Side-chain swaps in a minibinder against a Vagococcus DUF2187 protein

The target was a DUF2187 domain-containing protein from Vagococcus, and the sequence used may represent one domain of it: MEADKIEVGQTYTCESPLLKKSFKGTVEKIYDLSVLVDVHEFEDTDAKKVDDLNGRLVVPFYSVNPS

Its binding site was a patch of beta strands bordered by loops and a short helical stretch. The starting design was a helical minibinder of 90 residues: MSEEFKRFMEELVKDIRELKEKMKKLDKESEEYKSAKKEKKTLLKTYLQFVEFGLKEEKGEVSLEFLKVVISQAKEVLKDLKEEEKERLQ

The target's strands presented Val58 and Pro60 alongside the basic Lys29 and Arg56. The turn from Tyr31 to Ser34 offered hydrogen-bonding groups, and another loop offered the nonpolar Pro17 and Leu18. The binder met this surface with its first two helices, and every swap was made in the binder. All structures and effects described here were predicted, and none rests on a binding measurement.

The first candidate had glutamate in place of Phe8, glutamate in place of Lys45 and phenylalanine in place of Gln49. It scored far below the starting design. Phe8, on helix 1, had covered the target's Ser34, Val58 and Pro60. On helix 2, Gln49 had hydrogen-bonded to the target's Lys49, while Lys45 only grazed the surface. No reliable pose emerged. Putting a charge against a largely nonpolar patch was a plausible cause, though the swaps could not be separated.

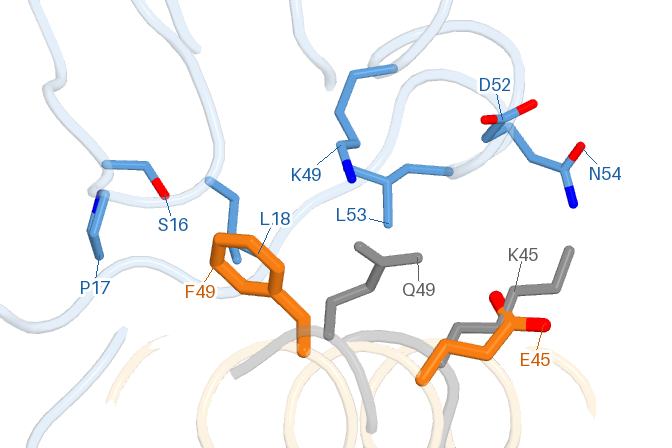
The swaps at 45 and 49, overlaid on the earlier pose near target Leu18, Lys49 and Asp52, with old side chains gray, new ones orange and target residues blue. These views use one predicted model apiece and draw its polar contacts as dashes; the text counts only contacts that most of the models share.

Tyrosine in place of Glu11, alanine in place of Asp15 and methionine in place of Leu43 greatly reduced predicted binding. Glu11, on helix 1, had hydrogen-bonded to the backbone of the target's Asp32, Leu33 and Ser34, and the other two had rested against its Tyr31. The new arrangement was uncertain, but tyrosine could hardly have gathered several backbone amides as a carboxylate does.

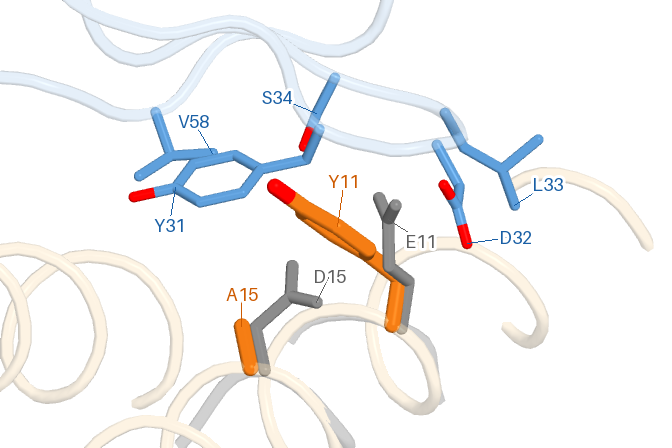
Tyrosine at 11 and alanine at 15, overlaid on the earlier pose beside target Tyr31 to Ser34.

With arginine in place of Glu4, asparagine in place of Glu11 and alanine in place of Ser72, predicted binding was much weaker. Glu4, early in helix 1, had touched the target's Tyr62, whereas Ser72 on helix 3 had no steady partner. The binder could not be placed with confidence. Asparagine may have been too short to reach the target's turn, but it was not tested alone.

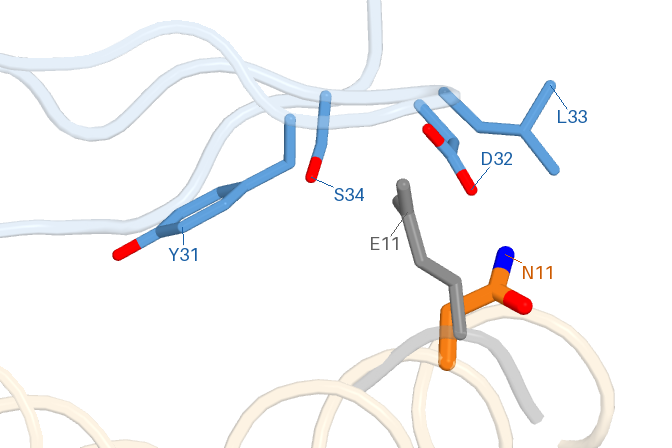
Asparagine in place of Glu11, with target Tyr31, Asp32, Leu33 and Ser34.

A candidate with aspartate in place of Glu4 and isoleucine in place of Phe8 was expected to be a weaker binder than the starting design. Both swaps kept the general chemistry, yet the pose was unsettled. A shorter acid might have missed the target's Tyr62, and branched isoleucine might have covered its Val58 and Pro60 less well than a flat ring.

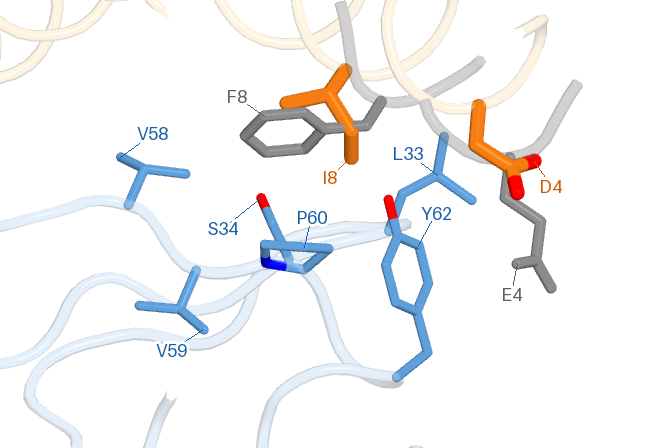
Aspartate at 4 and isoleucine at 8, near target Val58, Pro60 and Tyr62.

Arginine in place of Glu4, tried alone, scored far below the starting design. Glutamate's only partner had been the target's Tyr62, and the candidate gave no dependable pose. That modest contact did not explain so large a loss.

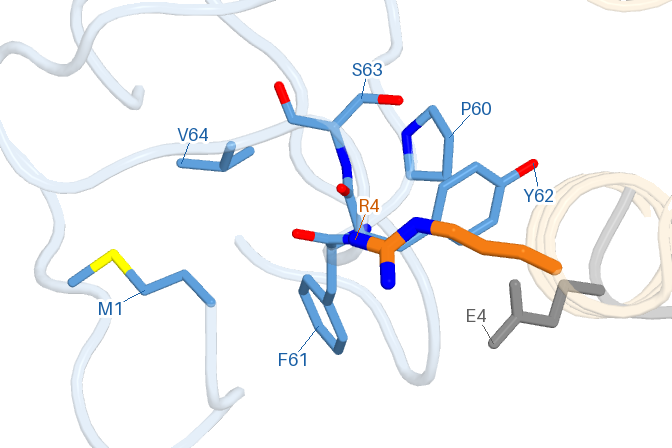
Arginine in place of Glu4, overlaid on the earlier pose near target Pro60 and Tyr62.

Next came leucine in place of Glu11 and phenylalanine in place of Glu39, and predicted binding was sharply reduced. Glu39, on helix 2, had formed a salt bridge with the target's Lys29 and a hydrogen bond with its Tyr31. No clear binding mode was found, probably because neither hydrocarbon side chain could replace the polar bonds of a glutamate.

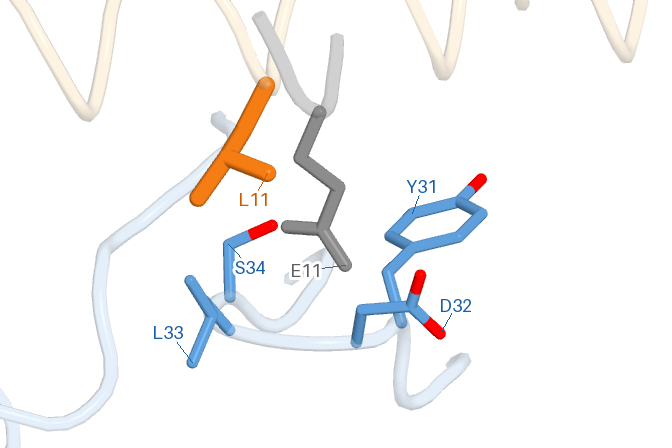
Leucine in place of Glu11, beside target Tyr31 to Ser34.

Valine in place of Phe8, arginine in place of Glu11 and isoleucine in place of Leu12 made predicted binding weaker. Valine reached only the target's Pro60, and isoleucine just brushed the Val58 on which leucine had rested. Arginine formed a salt bridge with the target's Asp32, but the backbone hydrogen bonds disappeared, as did the bridge from the binder's Lys14 to that same aspartate. The new charge pair apparently did not repay those losses.

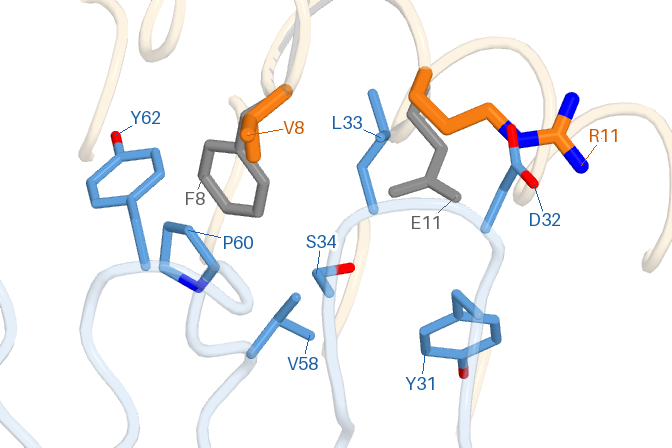
Valine at 8 and arginine at 11, with target Asp32, Leu33, Val58 and Pro60.

A candidate carrying asparagine in place of Gln49 and tyrosine in place of Phe53, both on helix 2, scored above the starting design and became the current lead. Asparagine kept the contact with the target's Leu18 and the hydrogen bond to its Lys49 but let go of its Leu53. Tyrosine lay on the target's Pro17 as phenylalanine had. Elsewhere, the binder's Lys45 now met the target's Leu53, and its Thr46 hydrogen-bonded to the backbone of the target's Val58. Helix 2 may have settled more closely, though neither swap could be credited alone.

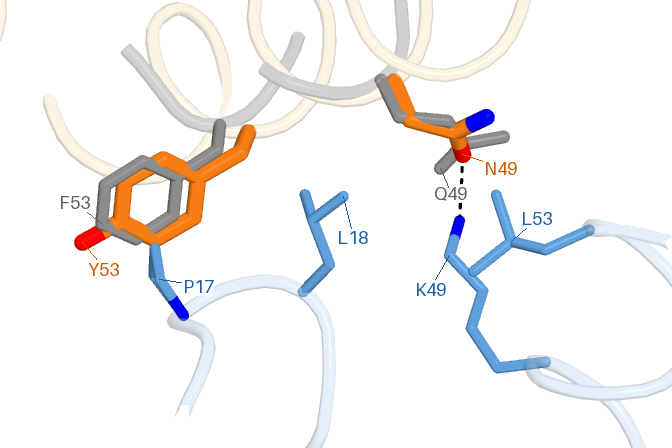
Asparagine at 49 and tyrosine at 53, with target Pro17, Leu18, Lys49 and Leu53.

On that background, serine in place of Glu4, phenylalanine in place of Glu11 and glutamine in place of Glu39 left predicted binding far weaker. The complex was poorly defined. Phenylalanine had no way to hydrogen-bond to the target's turn, and neutral glutamine could not keep the salt bridge to its Lys29, so either may have contributed.

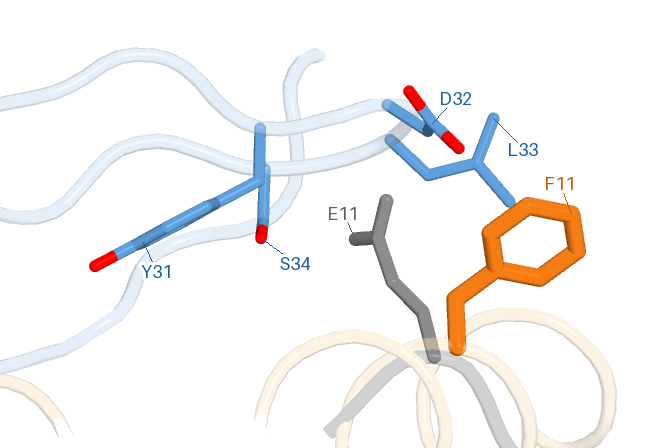
Phenylalanine in place of Glu11, next to target Tyr31 to Ser34.

Predicted binding was essentially unchanged by arginine in place of Lys38, and the current lead was kept. The lysine, on helix 2, had only skimmed the target's Arg56. Arginine put a like charge near that residue, seemingly with little gained or lost.

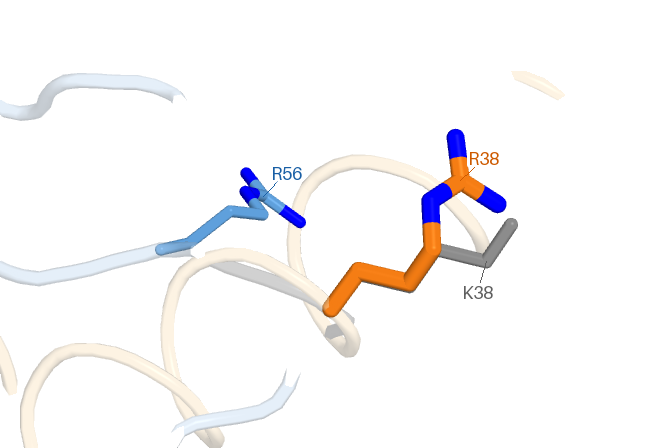
Arginine in place of Lys38, with target Arg56.

Another candidate combined methionine in place of Phe8, lysine in place of Thr42 and lysine in place of Phe50. It scored far below the current lead. On helix 2, Thr42 had sat against the target's Leu36 and Arg56, and Phe50 against its Pro17 and Leu18. With no trustworthy pose, the likely problems were one positive charge beside an arginine, another on a nonpolar loop, and the loss of the ring at 8.

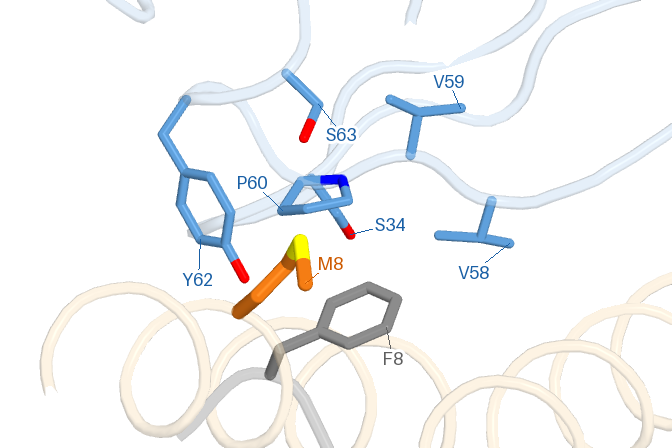
Methionine in place of Phe8, overlaid on the earlier pose near target Ser34, Val58 and Pro60.

Isoleucine in place of Glu4 and aspartate in place of Phe8 reduced predicted binding greatly. The binder shifted, with isoleucine touching the target's Leu33 as well as Tyr62. Aspartate left the Val58 and Pro60 patch and hydrogen-bonded to the target's turn, much as Glu11 had, while Glu11 moved onto the target's Tyr31. The turn seemed to attract a carboxylate even at the cost of displacing the helix.

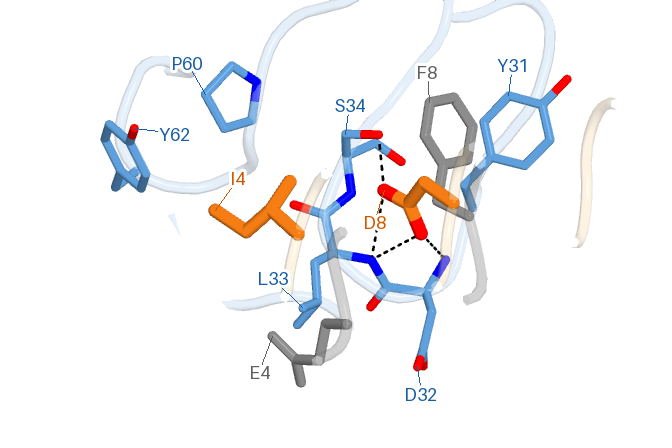
Isoleucine at 4 and aspartate at 8 near target Leu33, Ser34 and Tyr62, with the old binder overlaid on the new pose.

With glutamate in place of Phe8, glutamate in place of Lys14 and methionine in place of Phe50, the design was expected to be a much weaker binder. Its placement was unresolved. The swaps on helix 1 charged a nonpolar contact and reversed the charge that had paired with the target's Asp32, which could have masked any effect of methionine near the target's Pro17 and Leu18.

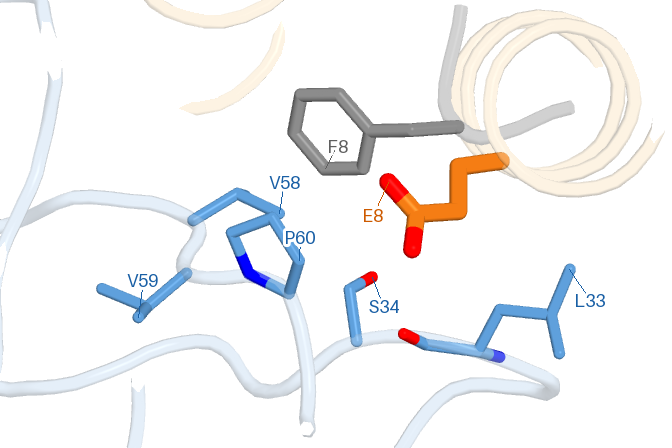
Glutamate in place of Phe8, with target Ser34, Val58 and Pro60.

Tyrosine in place of Phe8, histidine in place of Lys14 and aspartate in place of Thr42 together scored far below the current lead. No firm pose was available to show why. Tyrosine's hydroxyl may have fitted poorly over the target's Val58, mostly neutral histidine would pair less well with its Asp32, and aspartate would bring a charge against its Leu36.

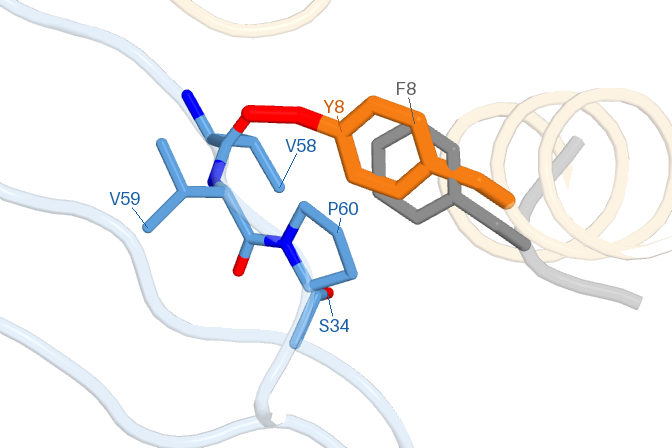
Tyrosine in place of Phe8, with target Ser34 and Val58 to Pro60.

Proline in place of Glu39 made predicted binding far weaker. The swap removed the side chain that had bonded to the target's Lys29 and Tyr31, and the binder no longer docked convincingly. Proline also lacks the amide hydrogen that a helix needs, so distortion of helix 2 may have added to the loss.

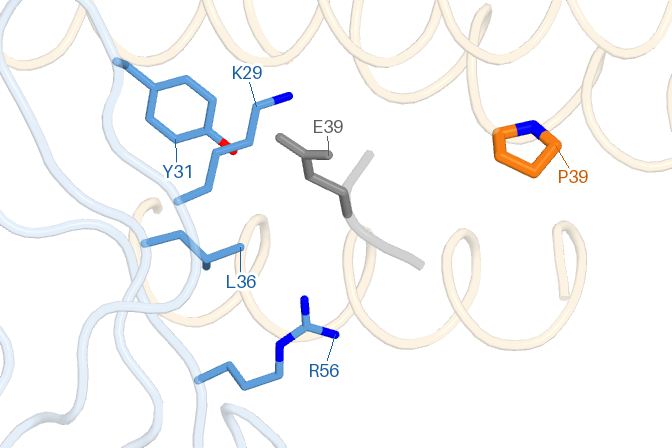
Proline in place of Glu39, overlaid on the earlier pose near target Lys29 and Tyr31.

For tyrosine in place of Phe8, lysine in place of Glu39 and glutamine in place of Leu43, predicted binding was heavily reduced. Leu43, on helix 2, had lain against the target's Tyr31 and Val58. The new contacts could not be read reliably, but lysine would be expected to repel the target's Lys29, and the other swaps added polarity to hydrophobic contacts.

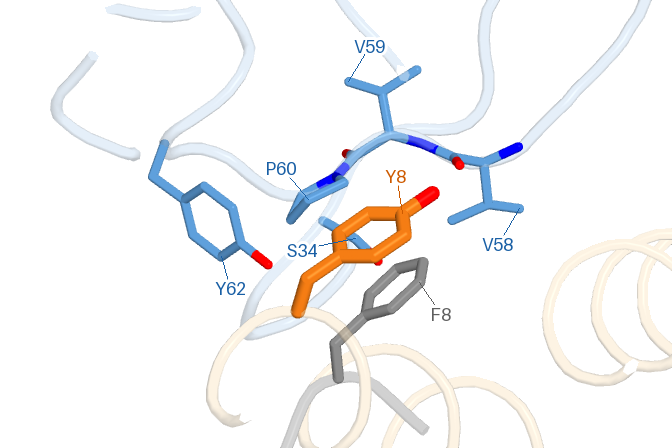
Tyrosine in place of Phe8, overlaid on the earlier pose near target Val58, Pro60 and Tyr62.

Methionine in place of Phe50, on its own, improved predicted binding, and this candidate became the current lead. Methionine kept both contacts with the target's Pro17 and Leu18, while the binder's Phe8 additionally reached the target's Val59. A flexible chain may have let the helices seat better. The earlier loss involving this swap therefore probably came from the accompanying glutamates.

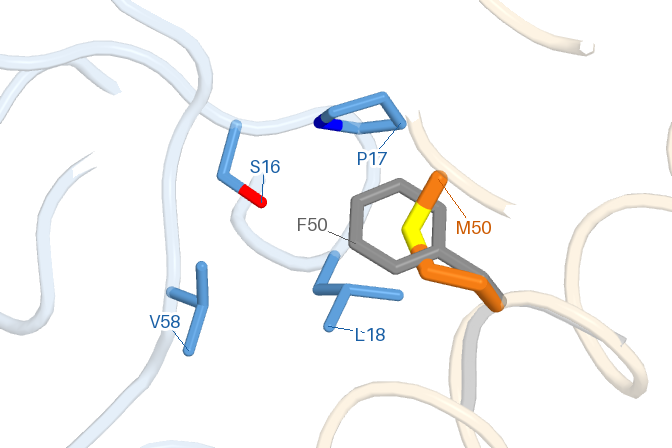
Methionine in place of Phe50, with target Pro17, Leu18 and Val58.

A candidate with arginine in place of Glu4, glutamate in place of Asp15 and aspartate in place of Glu39 scored above the current lead and replaced it. Positions 4 and 15 still touched the target's Tyr62 and Tyr31, respectively. Aspartate gave up the hydrogen bond to Tyr31 and lay near the target's acidic Glu28, but it bridged to both Lys29 and Arg56 and touched Leu36. The binder's Lys38 also gained a backbone hydrogen bond to Arg56. The double salt bridge was a plausible source of the gain, though it was not isolated. Arginine at 4 had been very damaging alone in the starting design, a difference that its contacts did not explain.

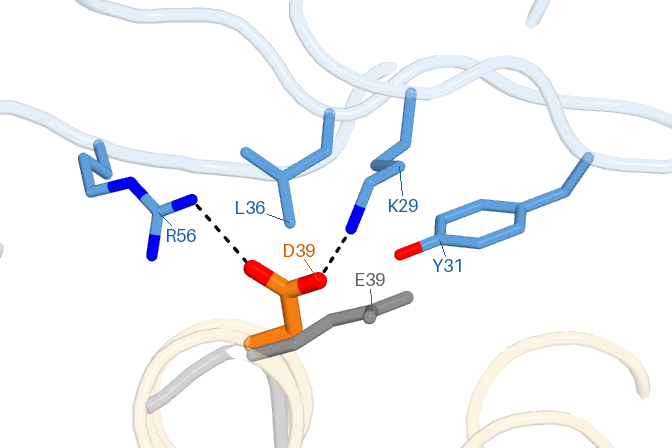
Aspartate in place of Glu39, with target Lys29, Tyr31, Leu36 and Arg56.

That candidate was the best overall and was expected to be a far stronger binder than the starting design. It carried Arg4, Glu15, Asp39, Asn49, Met50 and Tyr53: MSERFKRFMEELVKEIRELKEKMKKLDKESEEYKSAKKDKKTLLKTYLNMVEYGLKEEKGEVSLEFLKVVISQAKEVLKDLKEEEKERLQ

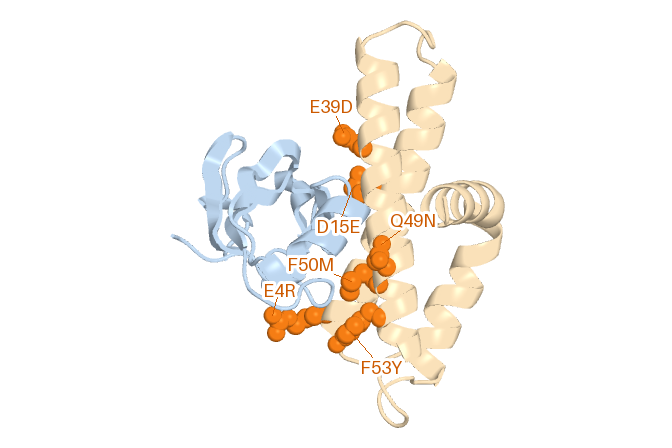
The final complex, with the target pale blue, the binder pale orange and side chains that differ from the start as orange spheres.

On helix 1, the predictions favored phenylalanine at 8 and leucine at 12 over the target's patch around Val58, glutamate at 11 against the backbone of its turn, and lysine at 14 beside its Asp32. Every candidate that changed position 8 or 11 scored lower, although each carried other swaps too. The preference at 4 appeared to depend on the rest of the design.

On helix 2, they favored an acid at 39, with aspartate reaching the target's Lys29 and Arg56 in the best design. That design kept Thr42, Leu43 and Thr46 against the strands and met the target's Pro17 and Leu18 with a short amide at 49, methionine at 50 and an aromatic ring at 53. The predictions argued against charges on the nonpolar patches, against losing the carboxylates at 11 and 39, and against proline at 39. The gains came mostly from modest changes of length or shape that preserved a contact's chemistry.